# Substitutions in a nanobody directed at a helix-turn-helix domain protein

The target is a helix-turn-helix domain protein from Sporomusaceae.

Target sequence: MPETPSSNLPMTLKQASTEYFQGKVSYGKLRSMAKAGTLPVTKIGGRYFTCKDMLDEWFANQQIQSTSKAANQYGKLRVIGG

Starting nanobody (VHH), numbered sequentially along the chain: QVQLVESGGGLVQAGGSLRLSCAASGLDSDDSVTGWFRQAPGKEREFVAAILLGVLPRYADSVKGRFTISRDNSKNTQYLQMNSLKPEDTAVYYCAAKPLRRYRYRGEFDYWGQGTQVTVSS

Computed backbone of the complex, before any changes:
């Protein structure tokens, strides 16, 4: 269960590990995911930051799937472009 | 090649329990989302439970507190423990999986089992 400060406050990955993920996902794992682009982060000066709103949306997107509607390819969200 | 094989379905009386298993091959649960969906006759397939990174469970409101999803890393197998079953839980239950992708991409689960029938009688 995520517990976080204000939804817009930036968090480091260490803060995210401790505060959002409550120690269940290590800093090292989060950093690896950030490098791979599988975790919602902003990189500033070689450091990764995230926030509660981005993590909440990301987490919800991992569980929302329906096989009954055409919108599931893109949902209401954009495709990450190449 | 990713394969998902469900087992553990059957007939059970209301208030009873069942444990579903999903044996996976070709997929690393530490870098994937795996979960369970169900479909009752005449209804759309609905989300039941998922586990992210093998450690972060999520549940539909209708099953929260009654169902528990877990993983056994040594067997690459996920379990759905279903307690306090109700007739409304009657459905075909499907194991599903997808690898983690770039965070902005929304896609369907890529891999599905064939389904296992759960029937809860009164």
């Amino acid at each position: 269960m995520p517990e976080t400060p204000s939804s817009n406050l930036p968090m480091t990955l260490k803060q995210a590990s401790t505060e959002y993920f409550q120690g269940k996902v290590s800093y090292g794992k989060l950093r690896s995911m950030a490098k791979a682009g599988t975790l919602p982060v902003t990189k500033i000066g070689g450091r990764y930051f995230t926030c509660k709103d981005m993590l909440d949306e990301w987490f919800a997107n991992q569980q929302i799937q329906s096989t009954s509607k055409a919108a599931n390819q893109y949902g209401k969200l954009r495709v990450i472009g190449g | 090649q990713v394969q998902l094989v469900e087992s553990g379905g059957g007939l059970v009386q209301a208030g009873g329990s069942l444990r579903l298993s999903c044996a996976a091959s070709g997929l690393d649960s530490d870098d994937s989302v795996t979960g369970w969906f169900r479909q009752a006759p005449g209804k759309e397939r609905e989300f039941v439970a998922a586990i992210l990174l093998g450690v972060l469970p999520r549940y539909a409101d209708s099953v929260k507190g009654r169902f528990t999803i877990s993983r056994d890393n040594s067997k690459n197998t996920q379990y759905l423990q279903m307690n306090s079953l109700k007739p409304e839980d009657t459905a075909v239950y499907y194991c599903a999986a997808k690898p983690l992708r770039r965070y902005r991409y929304r896609g369907e689960f890529d891999y599905w089992g064939q389904g296992t029938q759960v029937t809860v009688s009164s």

None of these binders has been made or assayed; all structures and effects on binding are computed predictions.

## Step 1: D30->N and L52->I

The nanobody's D30 in CDR1 becomes a neutral amide, and L52 in CDR2 becomes its beta-branched isomer. Their original contacts are unknown, because the starting design cannot be placed reliably on the target. Predicted affinity is essentially unchanged, and the starting design remains the baseline. The variant's placement is also uncertain.

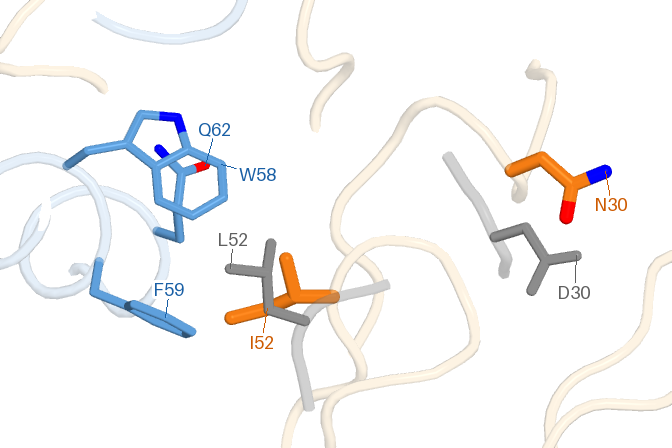
L52->I and D30->N with target W58, F59 and Q62, showing old side chains in gray, new ones in orange and target residues in blue. In every panel, a dashed line is a polar contact in that particular model; a bond that most other predictions lack is treated as absent in the text.

## Step 2: R58->M, Y103->L and R106->Q

The binder exchanges two arginines, R58 in CDR2 and R106 in CDR3, for neutral residues, and Y103 in CDR3 for leucine. The combination is predicted to diminish binding. No dependable binding mode emerges to explain why.

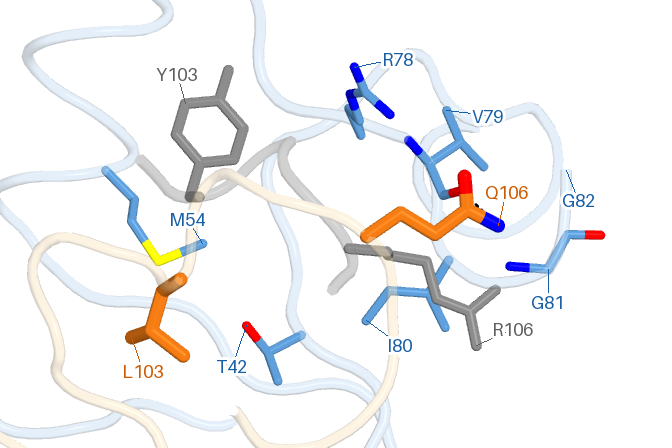
Y103->L and R106->Q near target T42, M54 and R78 to G82, with the earlier binder overlaid on the variant's pose.

## Step 3: L52->R and R106->H

A positive charge replaces the hydrophobic L52 in CDR2, while histidine shortens position 106 in CDR3. This variant is predicted to bind worse than the baseline. Its position on the target is unresolved, so the cause stays open.

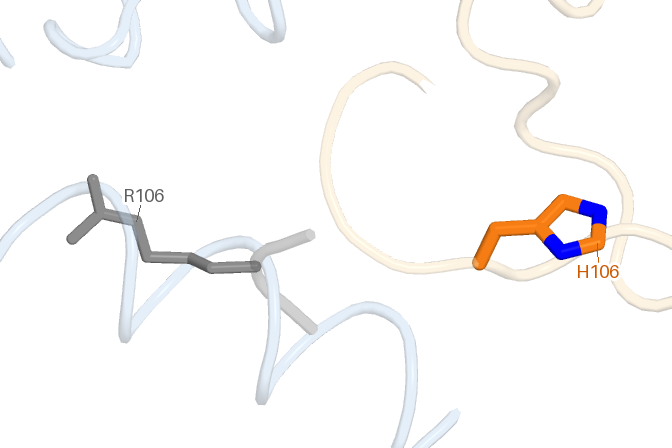
R106->H, with the earlier binder overlaid on the variant's pose and no target residue close enough to draw.

## Step 4: R58->T, Y103->I and R106->K

Beta-branched residues replace the binder's R58 and Y103, and lysine preserves the charge at 106. Predicted affinity is lower. There are no trustworthy contacts to interpret, but keeping that one charge is evidently not enough in this combination.

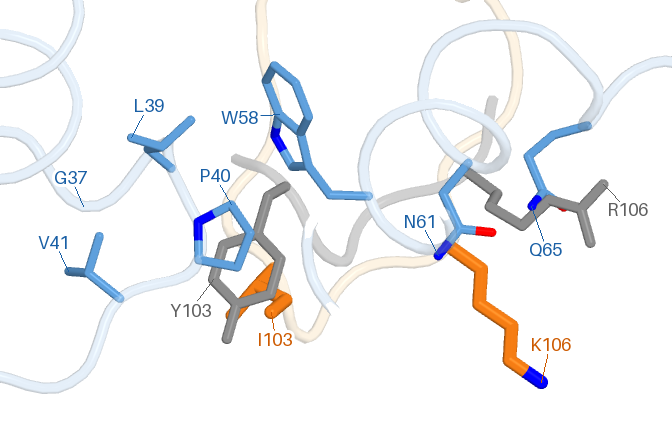
Y103->I and R106->K near target G37, P40, W58 and N61.

## Step 5: L52->K, L100->F and R106->H

Lysine enters CDR2, while CDR3 receives an aromatic ring at 100 and histidine at 106. Together they are predicted to diminish binding. The complex remains too uncertain to suggest which substitution is responsible.

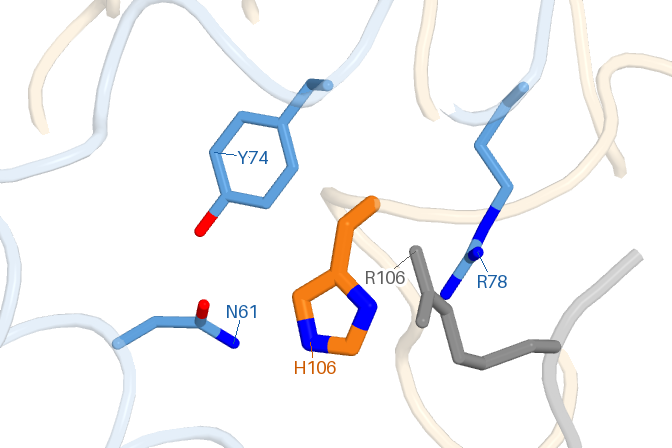
R106->H near target N61, Y74 and R78, with the earlier binder overlaid on the variant's pose.

## Step 6: L53->Q, Y103->F and R106->L

L53 in CDR2 becomes polar, while in CDR3 Y103 sheds its hydroxyl and R106 becomes hydrophobic. The resulting nanobody is predicted to bind worse, again without a well-defined interface to account for the result.

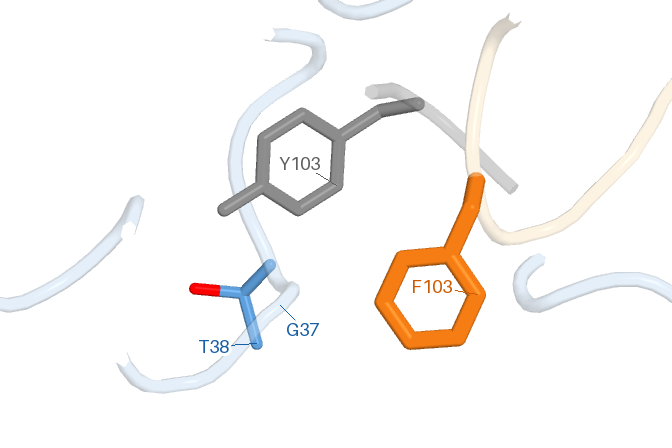
Y103->F near target G37 and T38, with the earlier binder overlaid on the variant's pose.

## Step 7: R58->T, K98->N and R104->Y

These substitutions neutralize three positive charges, one in CDR2 and two in CDR3. Predicted affinity is lower, so the starting design is still the baseline. The variant's orientation is unsettled and offers no structural reason.

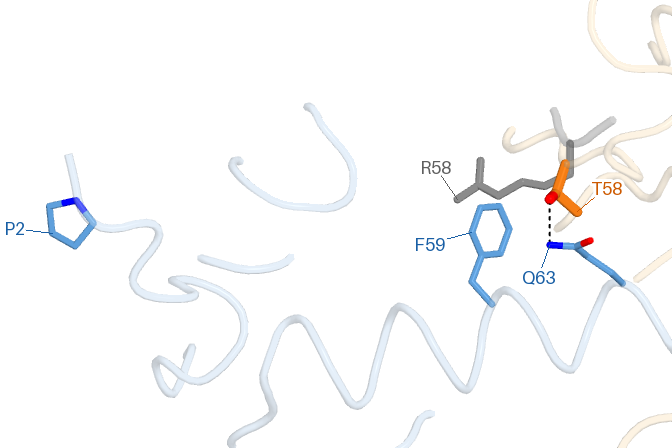
R58->T near target P2, F59 and Q63.

## Step 8: P57->L, L100->I and F109->Y

Leucine replaces the rigid P57 in CDR2, while in CDR3 L100 becomes beta-branched and F109 acquires a hydroxyl. The set is predicted to boost binding and becomes the baseline.

For the first time, the nanobody has a well-defined place on the target. Its I100 rests against target T38 and Q62, and its Y109 against target K69, A71 and K76, whereas its L57 makes no consistent contact. The CDR3 changes may improve the fit, or removing proline may let CDR2 adjust; this step cannot separate those possibilities.

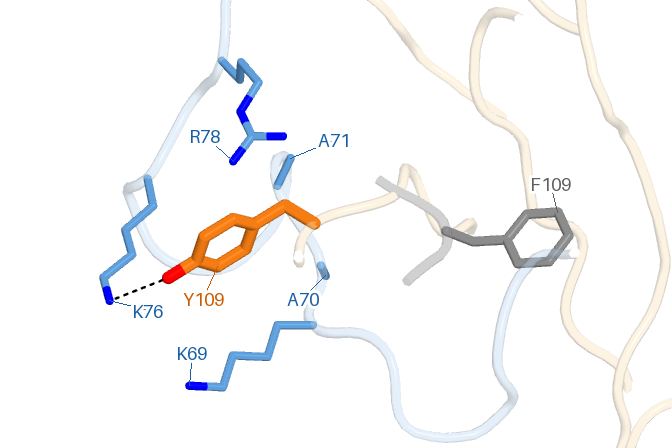
F109->Y near target K69, A70, A71 and K76, with the earlier binder overlaid on the variant's pose.

## Step 9: Y109->F and D110->E

In CDR3, Y109, which touches target K69, A71 and K76, reverts to phenylalanine, and D110 lengthens by one methylene. The aspartate lies against target I64 and S68, hydrogen-bonds to S68, and pairs its backbone with those of K69 and A71.

Predicted affinity is much lower, and the binder no longer has a reliable placement. Glutamate may be too long for this closely fitted site, although the missing tyrosine hydroxyl could also contribute.

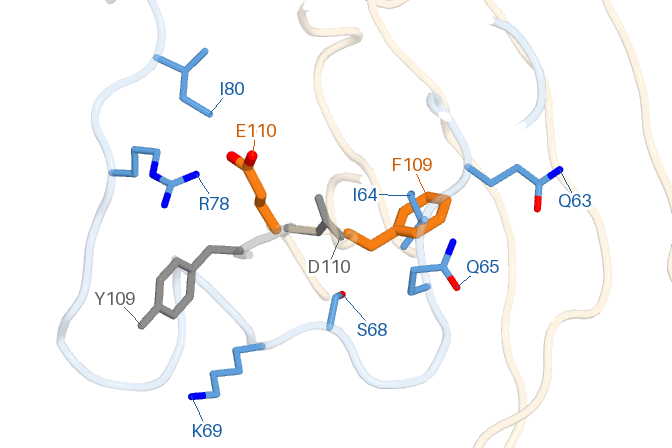
Y109->F and D110->E near target I64, S68 and K69, with the variant overlaid on the earlier pose.

## Step 10: K98->R and Y109->L

Arginine replaces the binder's K98, which contacts target Q62 and I64, and leucine replaces its Y109 beside target K69, A71 and K76. The variant is predicted to bind better, and both substitutions are carried forward.

R98 hydrogen-bonds to the backbone of target Q62, while L109 retains contact with target K69 and A71. Elsewhere, binder L56 meets target V25, the backbone of binder R101 bonds to target Q62, and binder R102 bonds to the backbone of target A36. The guanidinium group, a versatile hydrogen-bond donor, may help anchor CDR3, though its effect is not isolated.

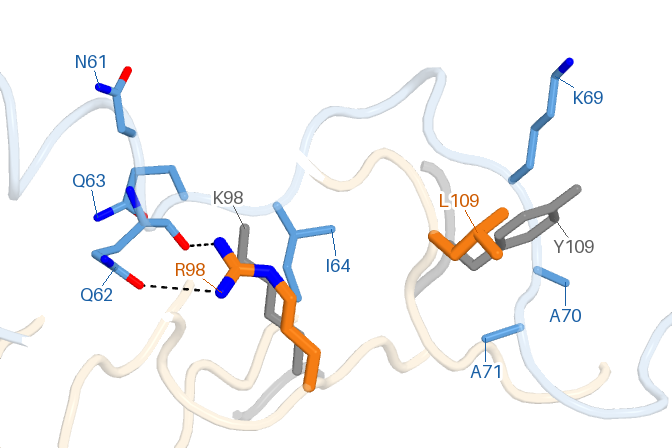
K98->R and Y109->L near target Q62, I64, K69 and A71.

## Step 11: L52->F and R58->G

Phenylalanine enlarges CDR2's L52, which nestles against target W58 and F59, and glycine replaces its R58, another neighbor of target F59. The pair is predicted to diminish binding sharply, leaving no clear binding mode. The ring may crowd this aromatic patch, while glycine removes a contacting side chain and may loosen the loop.

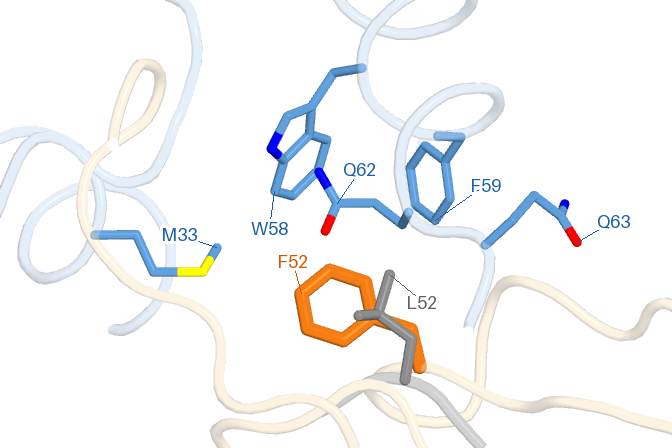
L52->F near target M33, W58, F59 and Q62.

## Step 12: S29->F, T34->S and L109->Y

Two CDR1 residues without persistent target contacts, S29 and T34, change along with CDR3's L109, which touches target K69 and A71. This design is predicted to bind worse.

The nanobody shifts, its S34 only grazing target I64 and its Y109 finding no stable partner. Binder D30 gains a salt bridge to target K29, and binder I100 reaches target M33 and W58, but framework F37 and R45 lose contacts with target Q65 and S66, respectively. That lost framework support may outweigh the gains.

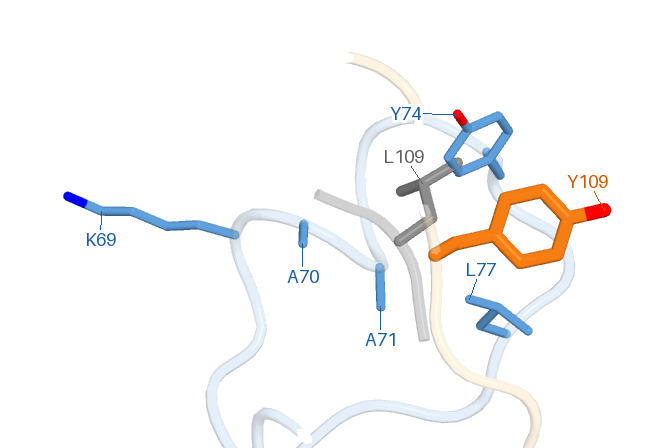
L109->Y near target K69, A70, A71, Y74 and L77.

## Step 13: Y103->F and R106->L

Both substitutions remove polar groups from CDR3. In the baseline, Y103 leans on target P40 and shares a backbone hydrogen bond with target G37, while R106 forms a salt bridge with target E57 and a hydrogen bond with target N61.

Predicted affinity is lower. Neither replacement holds a target contact, and the binder moves, gaining contacts with target T38 and W58 but losing framework contacts with target Q65 and S66. One or both polar groups may help position the loop.

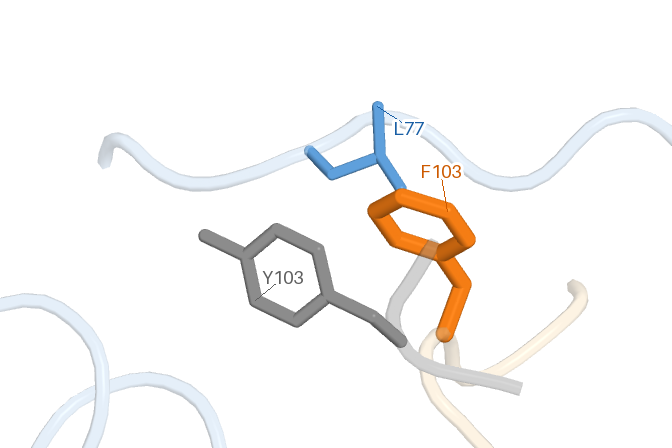
Y103->F near target L77, with the earlier binder overlaid on the variant's pose.

## Step 14: T34->S, Y105->D and L109->Y

Serine replaces T34 in CDR1 and aspartate replaces Y105 in CDR3, neither of which consistently touches the target. Tyrosine replaces binder L109 beside target K69 and A71. The combination is predicted to boost binding greatly and becomes the baseline.

Y109 now spans target K69, A70 and A71, S34 brushes target I64, and D105 has no regular partner. New hydrogen bonds join binder R101 to the backbone of target N61, and the backbone of binder D110 to target S68. Among the losses is the salt bridge from binder R106 to target E57.

Step 12 shares T34->S and L109->Y, so the contrast lies in having Y105->D, lacking S29->F, or both. Direct contacts at those two positions do not explain it; an effect on loop shape or charge is possible.

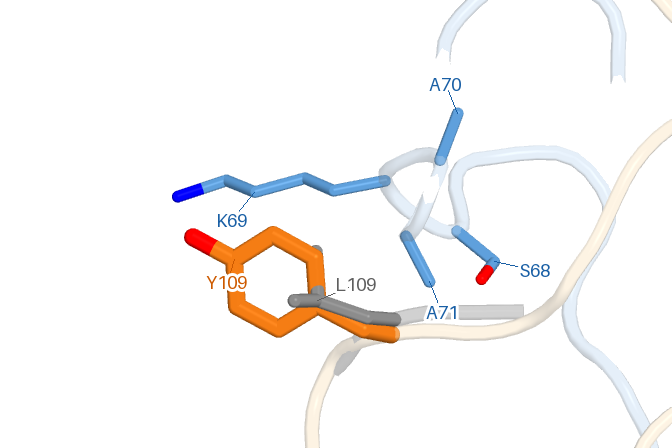
L109->Y near target S68, K69, A70 and A71.

## Step 15: D31->Y, V33->M and A96->S

Tyrosine replaces CDR1's D31, the salt-bridge partner of target K29. V33 in CDR1 and A96 in CDR3, both against target I64, become longer and more polar, respectively. The variant is predicted to bind far worse.

Y31 lies along target K29 and M33, while binder M33 and S96 both still touch target I64. A few hydrogen bonds appear elsewhere, but the one from the backbone of binder D110 to target S68 disappears. Losing the charge pair or disturbing the nonpolar fit around target I64 could explain the decline.

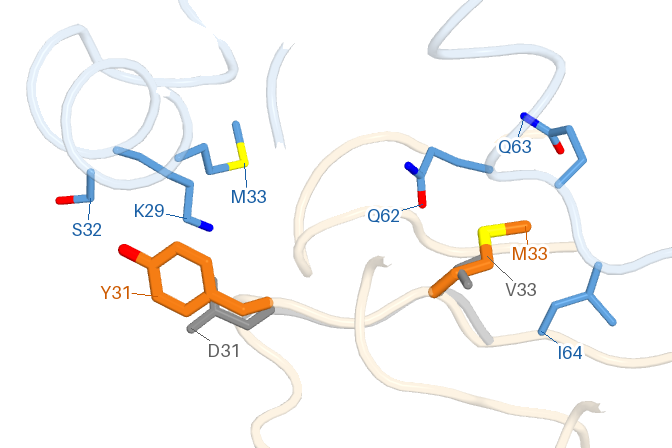
V33->M and D31->Y near target K29, M33, Q63 and I64.

## Step 16: L56->I and D110->G

Isoleucine replaces CDR2's L56, which covers target F21, K24, V25 and F59. Glycine removes the side chain of binder D110 from beside target I64 and S68. Together they are predicted to diminish binding.

I56 reaches only target F21 and F59. G110 keeps the backbone pairing with target K69 and A71 but gives up target I64 and S68, and binder R98 loses a hydrogen bond to target Q62. Thinner packing at either substituted site may be responsible.

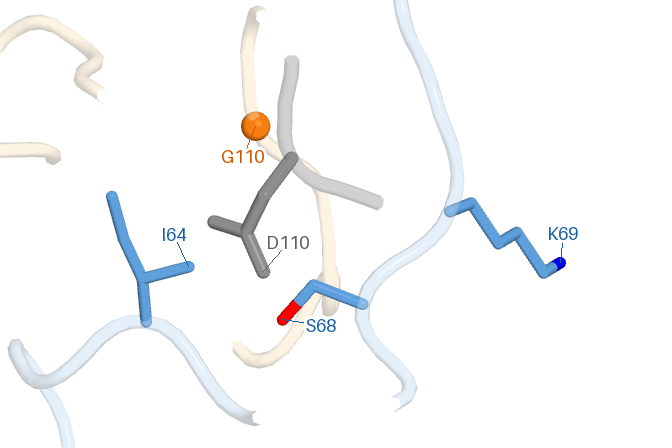
D110->G near target I64, S68 and K69.

## Step 17: D30->Y, Y109->A and D110->E

Tyrosine replaces binder D30, whose backbone bonds to target K29. In CDR3, alanine removes the Y109 ring from target K69, A70 and A71, and glutamate extends D110 beside target I64 and S68.

Predicted affinity is far lower, and the complex becomes ill defined. The echo of step 9 casts suspicion on glutamate at 110, but both variants also alter Y109.

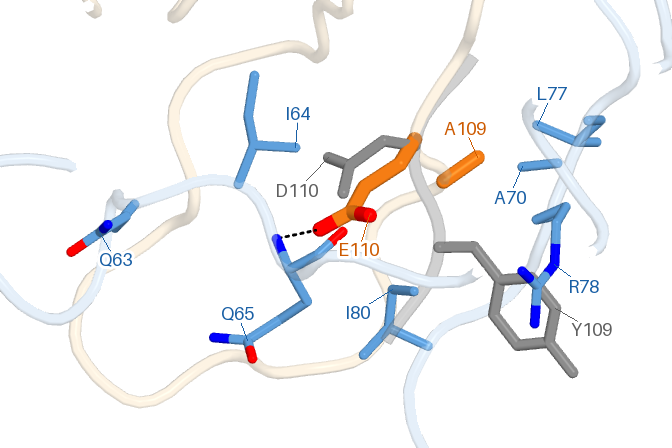
D110->E and Y109->A near target Q63, I64, Q65 and A70.

## Step 18: L53->A, Y109->F and Y111->S

Small residues replace CDR2's L53, which contacts target V25 and M33, and CDR3's Y111, which contacts target A71. Binder Y109, along target K69 to A71, sheds its hydroxyl. The design is predicted to bind much worse and cannot be positioned with confidence. Trimming two large side chains plausibly removes packing from separate parts of the interface, although the hydroxyl may matter too.

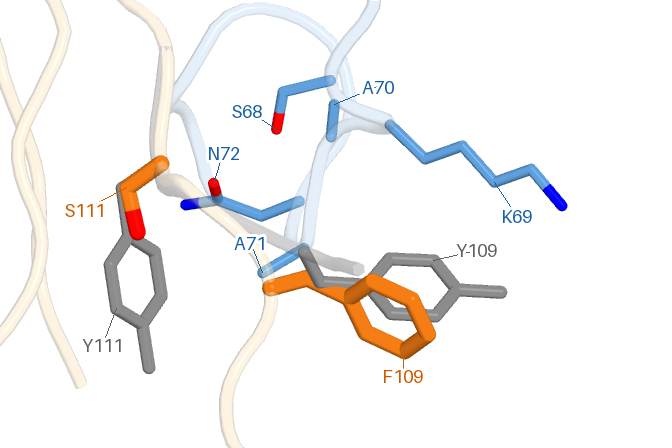
Y109->F and Y111->S near target S68 to N72, with the variant overlaid on the earlier pose.

## The resulting design and the target's preferences

The best design is that of step 14, with a predicted affinity far higher than the starting nanobody's and a confidently modelled interface. It carries T34->S, P57->L, K98->R, L100->I, Y105->D and F109->Y.

Final sequence: QVQLVESGGGLVQAGGSLRLSCAASGLDSDDSVSGWFRQAPGKEREFVAAILLGVLLRYADSVKGRFTISRDNSKNTQYLQMNSLKPEDTAVYYCAARPIRRYRDRGEYDYWGQGTQVTVSS

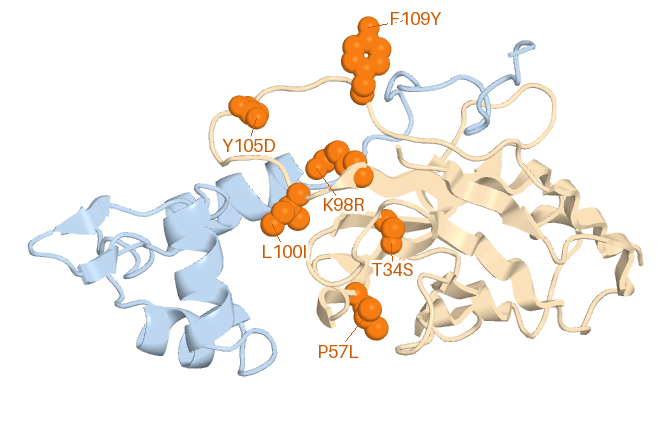
The whole final complex, with the target in pale blue, the binder in pale orange and side chains that differ from the start as orange spheres.

Because every step combines substitutions, preferences at single positions are inferences. The predictions favor a CDR3 whose E108 and D110 pair through their backbones with the target loop around K69 and A71. Position 110 suits a short aspartate that bonds to target S68, flanked by large side chains: tyrosine at 111, and tyrosine or, in some contexts, leucine at 109. Earlier in CDR3, they favor arginine at 98 and isoleucine at 100 around target Q62, with Y103 against target P40 and W58.

The target's hydrophobic surface at F21, V25, M33, W58 and F59 is matched by binder leucines at 52, 53 and 56, with R58 alongside. Target I64 is met by the binder's compact, nonpolar V33 and A96 and by framework F37. Binder D31 supplies a negative charge for target K29, and framework R45 bonds to target S66 and S68.

The predictions disfavor combinations that put charge or an aromatic ring at binder position 52, replace R58, alter Y103 and R106, lengthen or remove the side chain at 110, shrink L53 and Y111, or enlarge D31, V33 and A96.